The target was the FeoA-like protein.

Target sequence: MPSKTFDGSDASSAHTPLHRLPKGSRARVVEIAASALFGDMDDQVTLRLKELGFLPGATLQVIGFGLFGTDPIAVRINGTKFGLRRAEAEKVLAILHSA

Starting minibinder sequence: MEELKRVLKELIEVLEEAIKNAKNEEDREFHETVKRDIEKILADPEKYKRMREEVIALYKNQFFNGPQFGIDPRVKEWIRKLIKALQ

The predicted pose of the binder on its target:
């Protein structure tokens, strides 16, 4: 039973972690959130993501997911394709582009 | 094909050591996920050799284009060998 389970309106009120964005979607980075998952390395992960271009206002596109469903999450930002593991993508909060 | 299987088996062993040596739960879970995926490839290596362009692109992005914190250096080295064996 295809058709019509569209859930796009639900993202309008909240920032969505990058790993939960649909394949093919475009979004604008809002911020990079702190994460307990990386422990002492969290600040360095945040800095590295910023160095790769994940800055507020940057636009990105979710290119795809790994062969088996989750990792890596492939994104294109500023013309460059990157692979993020789920925990890194979870730190990137974004707003889906409206059509 | 024989070389691809050998590299996959060695990579699994290196991943097992990376899991034991992980510094935090996120790093452990990451390497466990990679190991599980490599085990799936080893279960049907001819399929993934036919899909090599996609497999190579994904691992290049995962291990060499990204933040790369917390990835065991030996795992990265054997991923490079896997990419070469798929070519």
């Amino acid at each position: 039973m295809p058709s019509k389970t569209f859930d796009g309106s639900d993202a309008s009120s909240a920032h969505t972690p990058l790993h939960r964005l649909p394949k093919g979607s475009r979004a604008r980075v809002v911020e990079i959130a702190a994460s307990a998952l990386f422990g002492d390395m969290d600040d360095q992960v945040t800095l590295r993501l910023k160095e790769l271009g994940f800055l507020p206002g940057a636009t990105l596109q979710v290119i795809g997911f790994g062969l088996f469903g989750t990792d890596p999450i492939a994104v294109r930002i500023n013309g460059t394709k990157f692979g993020l593991r789920r925990a890194e993508a979870e730190k990137v909060l974004a707003i889906l582009h409206s059509a | 094909m024989e070389e691809l299987k050998r590299v996959l088996k060695e990579l699994i062993e290196v991943l097992e050591e990376a899991i034991k040596n992980a510094k935090n739960e996120e790093d452990r879970e990451f390497h466990e996920t990679v190991k599980r995926d490599i085990e799936k490839i080893l279960a049907d290596p001819e399929k993934y050799k036919r899909m090599r362009e996609e497999v190579i692109a994904l691992y290049k992005n995962q291990f060499f284009n990204g933040p790369q914190f917390g990835i065991d250096p030996r795992v990265k080295e054997w991923i490079r060998k896997l990419i070469k064996a798929l070519q």

All structures and effects on binding described here were computed rather than measured.

## Step 1: Phe30 to Asp

Replacing the binder's Phe30 with Asp appeared detrimental to predicted binding. In helix 2 of the starting design, the first baseline, the ring lay against target Arg85. The variant could not be placed reliably on the target, so it can only be inferred that a short acid was a poor substitute for aromatic packing.

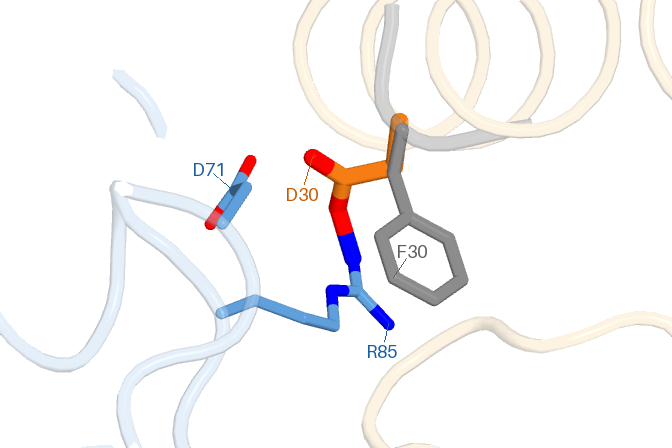
Phe30 to Asp, with the old side chain in gray, the new one in orange, and target Asp71 and Arg85 in blue. The close-ups each come from a single predicted structure, whose polar contacts are dashed; the text goes by what most predictions agree on, which may be fewer bonds.

## Step 2: Lys40 to Arg

With Lys40 changed to Arg, affinity was expected to stay put. Both long, basic side chains reached from helix 2 to target Phe68. Binder Asn65 lost contact with target Phe82 at no evident cost.

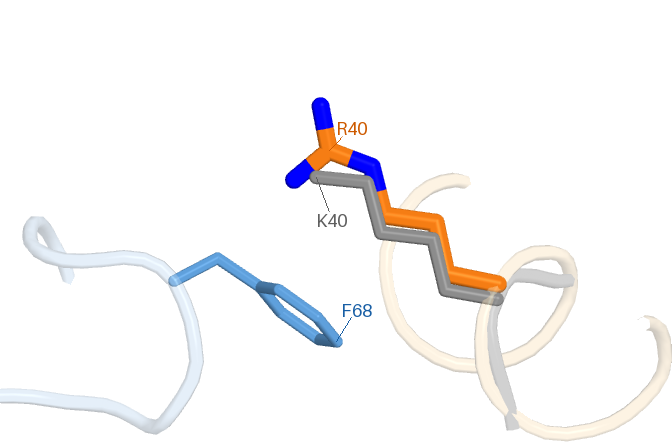
Lys40 to Arg beside target Phe68.

## Step 3: Asp37 to Asn

Computation for Asp37 to Asn, also in helix 2, gave unaltered binding. Acid and amide alike rested on target Phe68, suggesting that the charge mattered little.

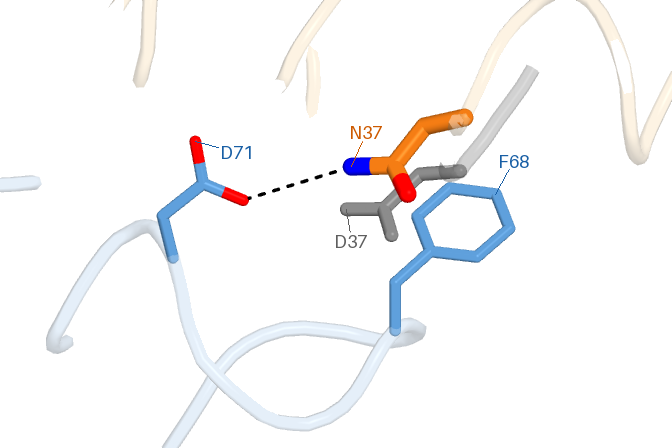
Asp37 to Asn, with target Phe68 and Asp71.

## Step 4: Glu26 to Ala

Carrying Glu26 to Ala, the binder was predicted to bind far more readily. The helix 2 glutamate had touched target Leu37, Phe38 and Ala87 and formed a salt bridge with Arg85. Alanine kept the Leu37 and Phe38 packing, while its backbone hydrogen-bonded to Arg85 and the Leu37 backbone. Binder Asn24 and Glu25 gained hydrogen bonds to the target backbone at Phe38 and Leu37, respectively.

The small side chain probably let the main chains approach, outweighing the loss of the salt bridge and of contacts at binder Asn61 and Asn65. This variant became the baseline.

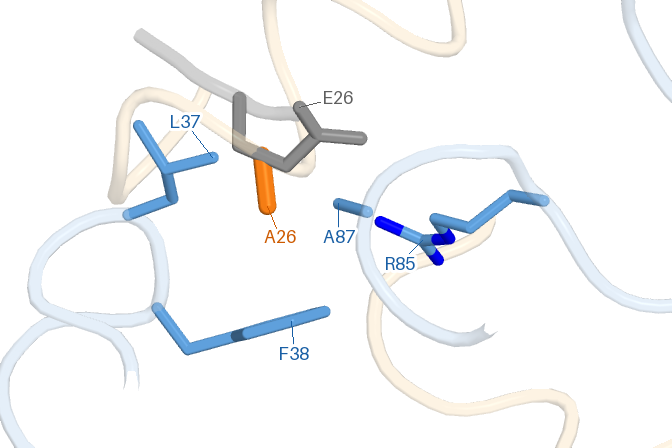
Glu26 to Ala among target Leu37, Phe38, Arg85 and Ala87.

## Step 5: Tyr48 to Phe

The Tyr48 to Phe variant and the baseline were predicted to bind about equally. Either ring in helix 3 met target Leu67 and Phe68, so the hydroxyl seemed dispensable.

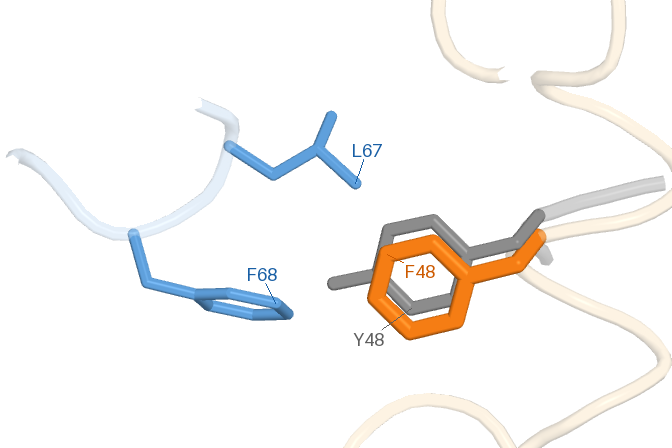
Tyr48 to Phe, with target Leu67 and Phe68.

## Step 6: Leu58 to His

Leu58 to His appeared beneficial to modelled binding. From helix 3, leucine had contacted Gly66, Leu67 and Pro72 in a target loop. Histidine exchanged Pro72 for Phe68 and hydrogen-bonded to the Leu67 backbone, which a hydrocarbon side chain cannot do. That bond plausibly outweighed packing lost elsewhere, including that of binder Tyr48 and Val55 against target Leu67. His58 was carried forward.

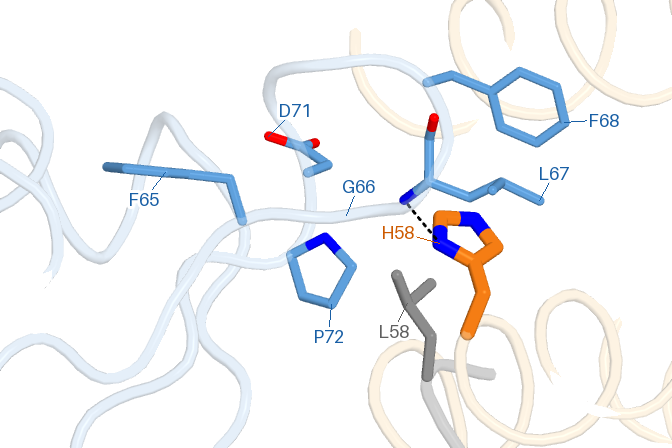
Leu58 to His, with target Gly66, Leu67, Phe68 and Pro72.

## Step 7: Tyr59 to Leu

On changing Tyr59 to Leu, predicted affinity held about steady. The helix 3 tyrosine had only grazed target Phe68, and leucine made no lasting contact. Binder Thr33, Tyr48 and Val55 regained packing against the target, without clear benefit.

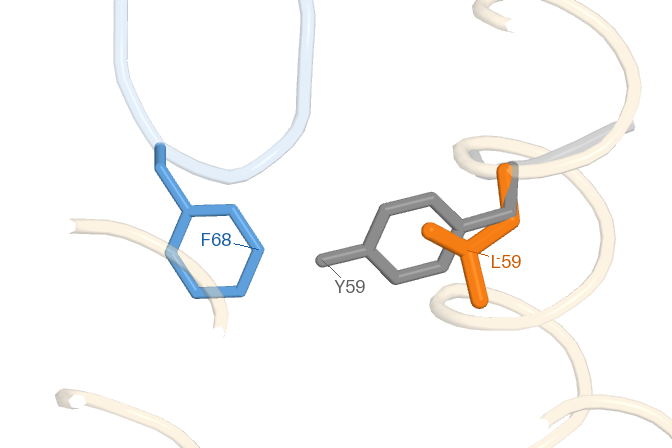
Tyr59 to Leu near target Phe68.

## Step 8: His58 to Phe

Much weaker binding was computed for His58 to Phe. The new ring kept target Gly66, Leu67 and Phe68 and added Asp71 and Pro72, but could not hydrogen-bond to the Leu67 backbone. Binder Asn61 also lost its bond to the backbone of target Gly83. Broader packing apparently could not make up for these polar links.

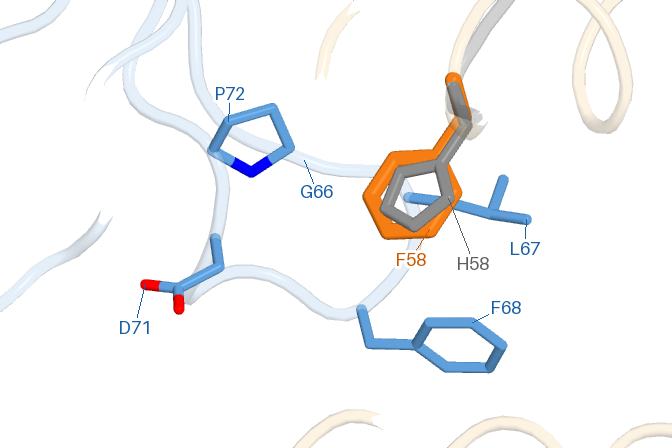
His58 to Phe, with target Gly66, Leu67, Phe68, Asp71 and Pro72.

## Step 9: Phe69 to Val

With Phe69 changed to Val, the binder was expected to engage the target more readily. This loop residue had lain against Met41, Gln44 and Val45 of a target helix. Valine traded Met41 for Arg48 and preserved the backbone hydrogen bond to target Arg85. A compact, branched side chain may have fitted the helical surface better. Val69 joined the baseline.

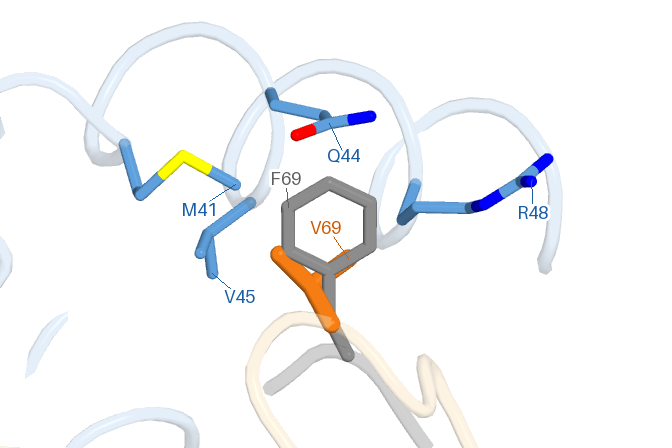
Phe69 to Val, with target Met41, Gln44, Val45 and Arg48.

## Step 10: Ala26 to Phe

Against the baseline, the Ala26 to Phe variant was predicted to bind far more weakly. The ring touched target Leu37, Phe38, Arg85 and Ala87, but the backbone hydrogen bonds of binder residues 25 and 26 disappeared. So did the salt bridges from binder Asp27 and Glu29 to target Arg85 and Arg86. The added bulk probably held helix 2 away.

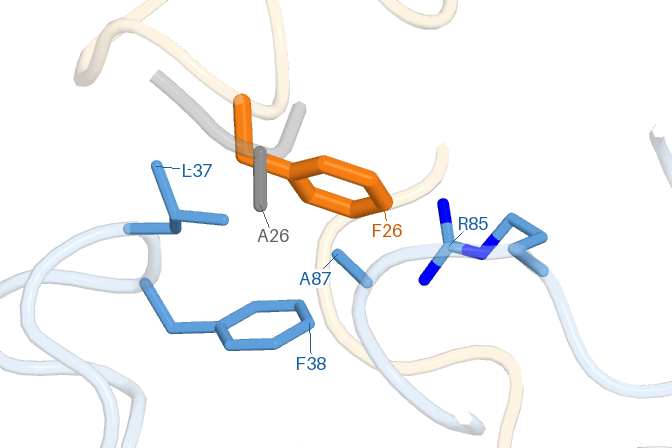
Ala26 to Phe among target Leu37, Phe38, Arg85 and Ala87.

## Step 11: Val55 to Leu

Val55 to Leu appeared inconsequential for predicted binding. The longer helix 3 side chain reached target Phe68 as well as Leu67, and binder Met51 and Glu54 also met Leu67. Binder Lys40, however, left Phe68, so the changes may have cancelled out.

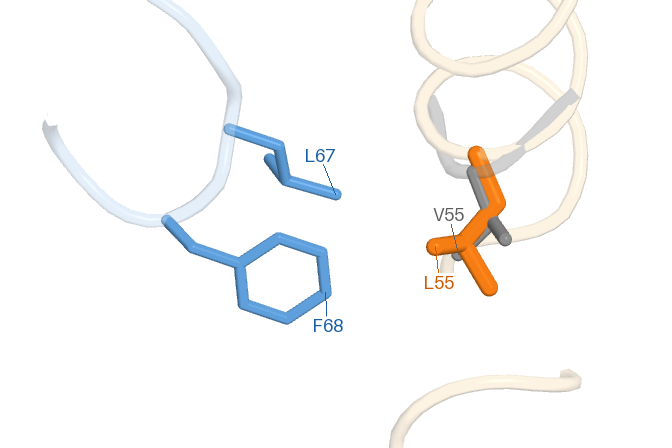
Val55 to Leu beside target Leu67 and Phe68.

## Step 12: Gly66 to Leu

With the binder's Gly66 changed to Leu, affinity was expected to decrease. This loop glycine had only brushed target Leu52, Phe82 and Gly83. Leucine settled against Leu52 and Phe82, but binder Pro67 lost target Leu49, and binder Ala26 and Asn65 lost backbone hydrogen bonds to target Arg85 and Gly83. Adding a side chain probably distorted the loop.

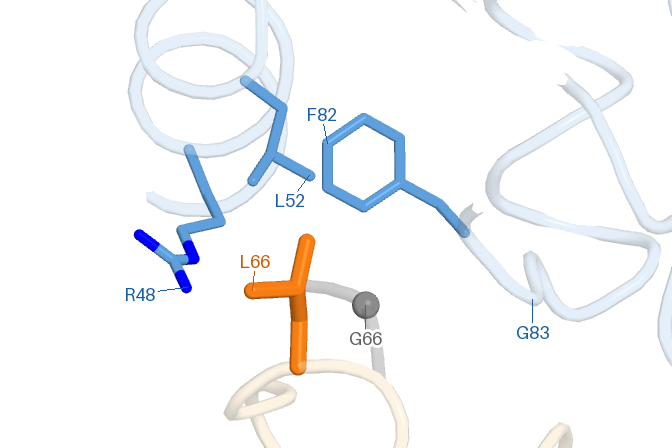
Binder Gly66 to Leu, with target Arg48, Leu52, Phe82 and Gly83.

## Step 13: Gly66 to Glu

The computed result for binder Gly66 to Glu was weaker binding. Glutamate contacted target Leu52 and Phe82 and formed a salt bridge with Arg48. Yet binder Asn61, Pro67 and Val69 lost their respective interactions with target Gly83, Leu49 and Gln44. Since hydrophobic and charged replacements both fared worse, the loop may depend on glycine's size or backbone freedom.

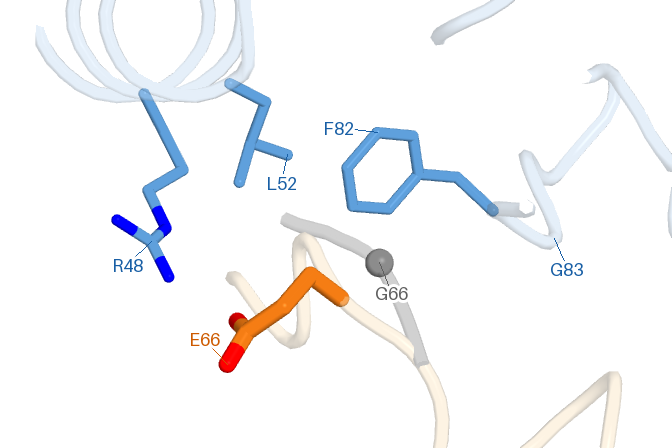
Binder Gly66 to Glu, with target Arg48, Leu52, Phe82 and Gly83.

## Step 14: Tyr48 to Phe

Given Tyr48 to Phe again, now alongside His58 and Val69, the binder was predicted to bind much as before. Both rings touched only target Phe68, and the hydroxyl once more seemed unnecessary.

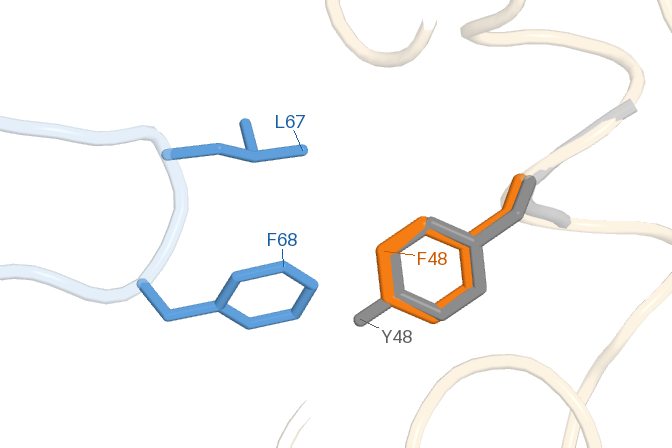
Tyr48 to Phe beside target Phe68.

## Step 15: Gln62 to Gly

Compared with the baseline, the Gln62 to Gly variant had weaker modelled binding. Glutamine had rested on target Pro72, which glycine scarcely reached. Neighbouring binder Asn61 lost both its Pro72 contact and its hydrogen bond to target Gly83. Besides removing packing, glycine may have loosened helix 3.

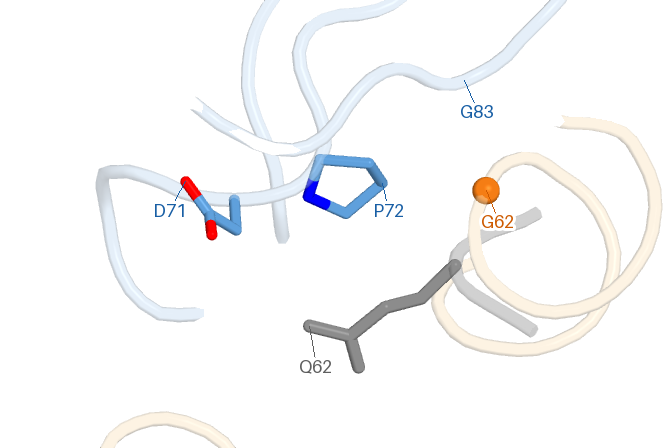
Gln62 to Gly, with target Asp71, Pro72 and Gly83.

## Step 16: Ala26 to Met

Ala26 to Met appeared highly detrimental to predicted binding. Methionine lay against target Leu37, Phe38 and Ala87, but binder residues 25 and 26 again lost their backbone hydrogen bonds. Glutamate, phenylalanine and methionine had all fared far worse than alanine, which pointed to size as the shared problem.

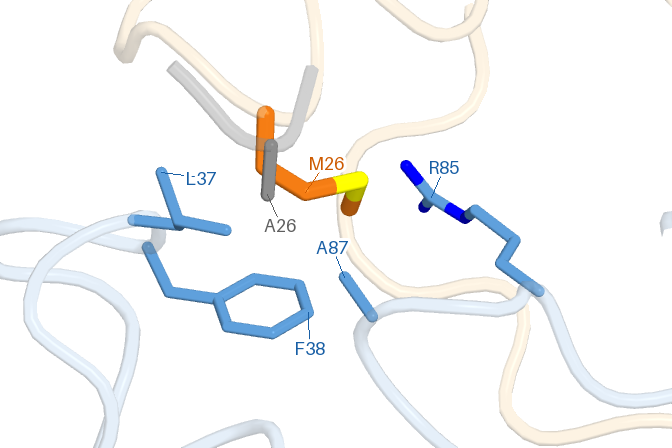
Ala26 to Met among target Leu37, Phe38, Arg85 and Ala87.

## Step 17: Glu25 to Tyr

After Glu25 was changed to Tyr, expected affinity stayed about level. Both helix 2 residues touched target Leu37 and bonded to it backbone to backbone, an interaction that probably depended little on this side chain.

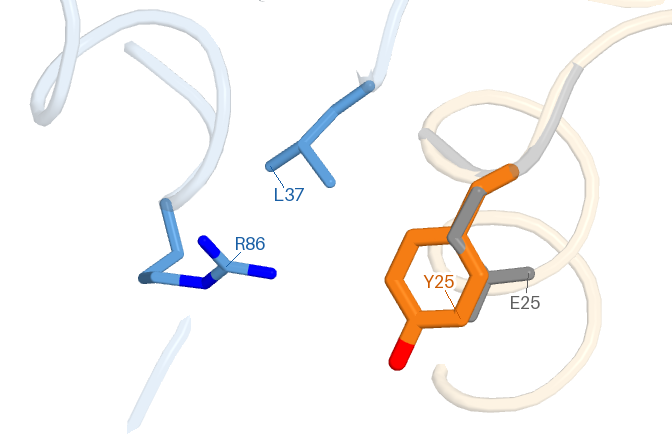
Glu25 to Tyr, with target Leu37 and Arg86.

## Step 18: Ile41 to Ser

Essentially unaltered binding was computed for Ile41 to Ser. Isoleucine in helix 2 had leaned on target Phe68, whereas serine hardly met it. Other binder residues around that ring may have made the contact redundant.

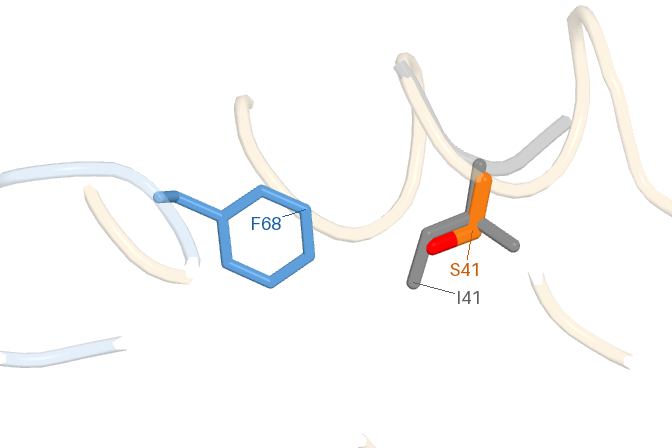
Ile41 to Ser near target Phe68.

## The final design and the target's preferences

The best design of the series combined Glu26 to Ala, Leu58 to His and Phe69 to Val. Its interface was confidently modelled, and its predicted binding ranked far above that of the start.

Final sequence: MEELKRVLKELIEVLEEAIKNAKNEADREFHETVKRDIEKILADPEKYKRMREEVIAHYKNQFFNGPQVGIDPRVKEWIRKLIKALQ

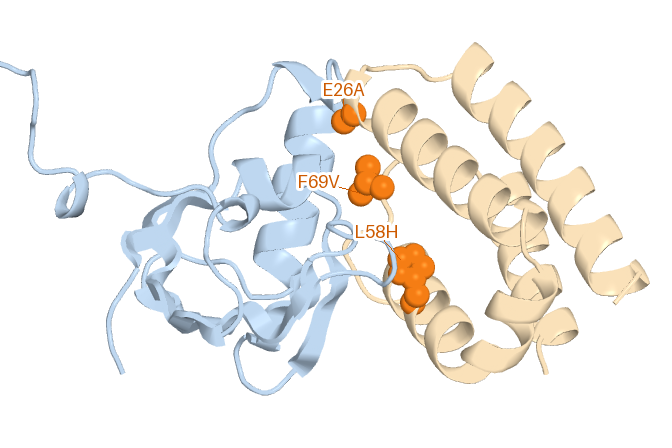
The final complex, with the target in pale blue, the binder in pale orange and the side chains that differ from the start as orange spheres.

Above all, the predictions favored a small residue at binder position 26, where alanine allowed backbone hydrogen bonding to target Leu37 and Arg85. Nearby, they preferred Phe30 to aspartate against target Arg85, while binder Asp27 and Glu29, never varied, paired with target Arg85 and Arg86. Along the target loop from Gly66 to Pro72, they favored a hydrogen-bonding histidine at binder position 58 and the retention of Gln62. In the binder's own loop, they favored glycine at 66 and a compact valine at 69, with the untested Pro67 lying against target leucines.

Binder positions 25, 37, 40, 41, 48, 55 and 59 tolerated the replacements tried without improving. The predictions argued against bulk at 26, aspartate at 30, a purely hydrophobic ring at 58, glycine at 62, and leucine or glutamate at 66. More generally, they disfavored side-chain contact gained at the expense of hydrogen bonds to the target's backbone.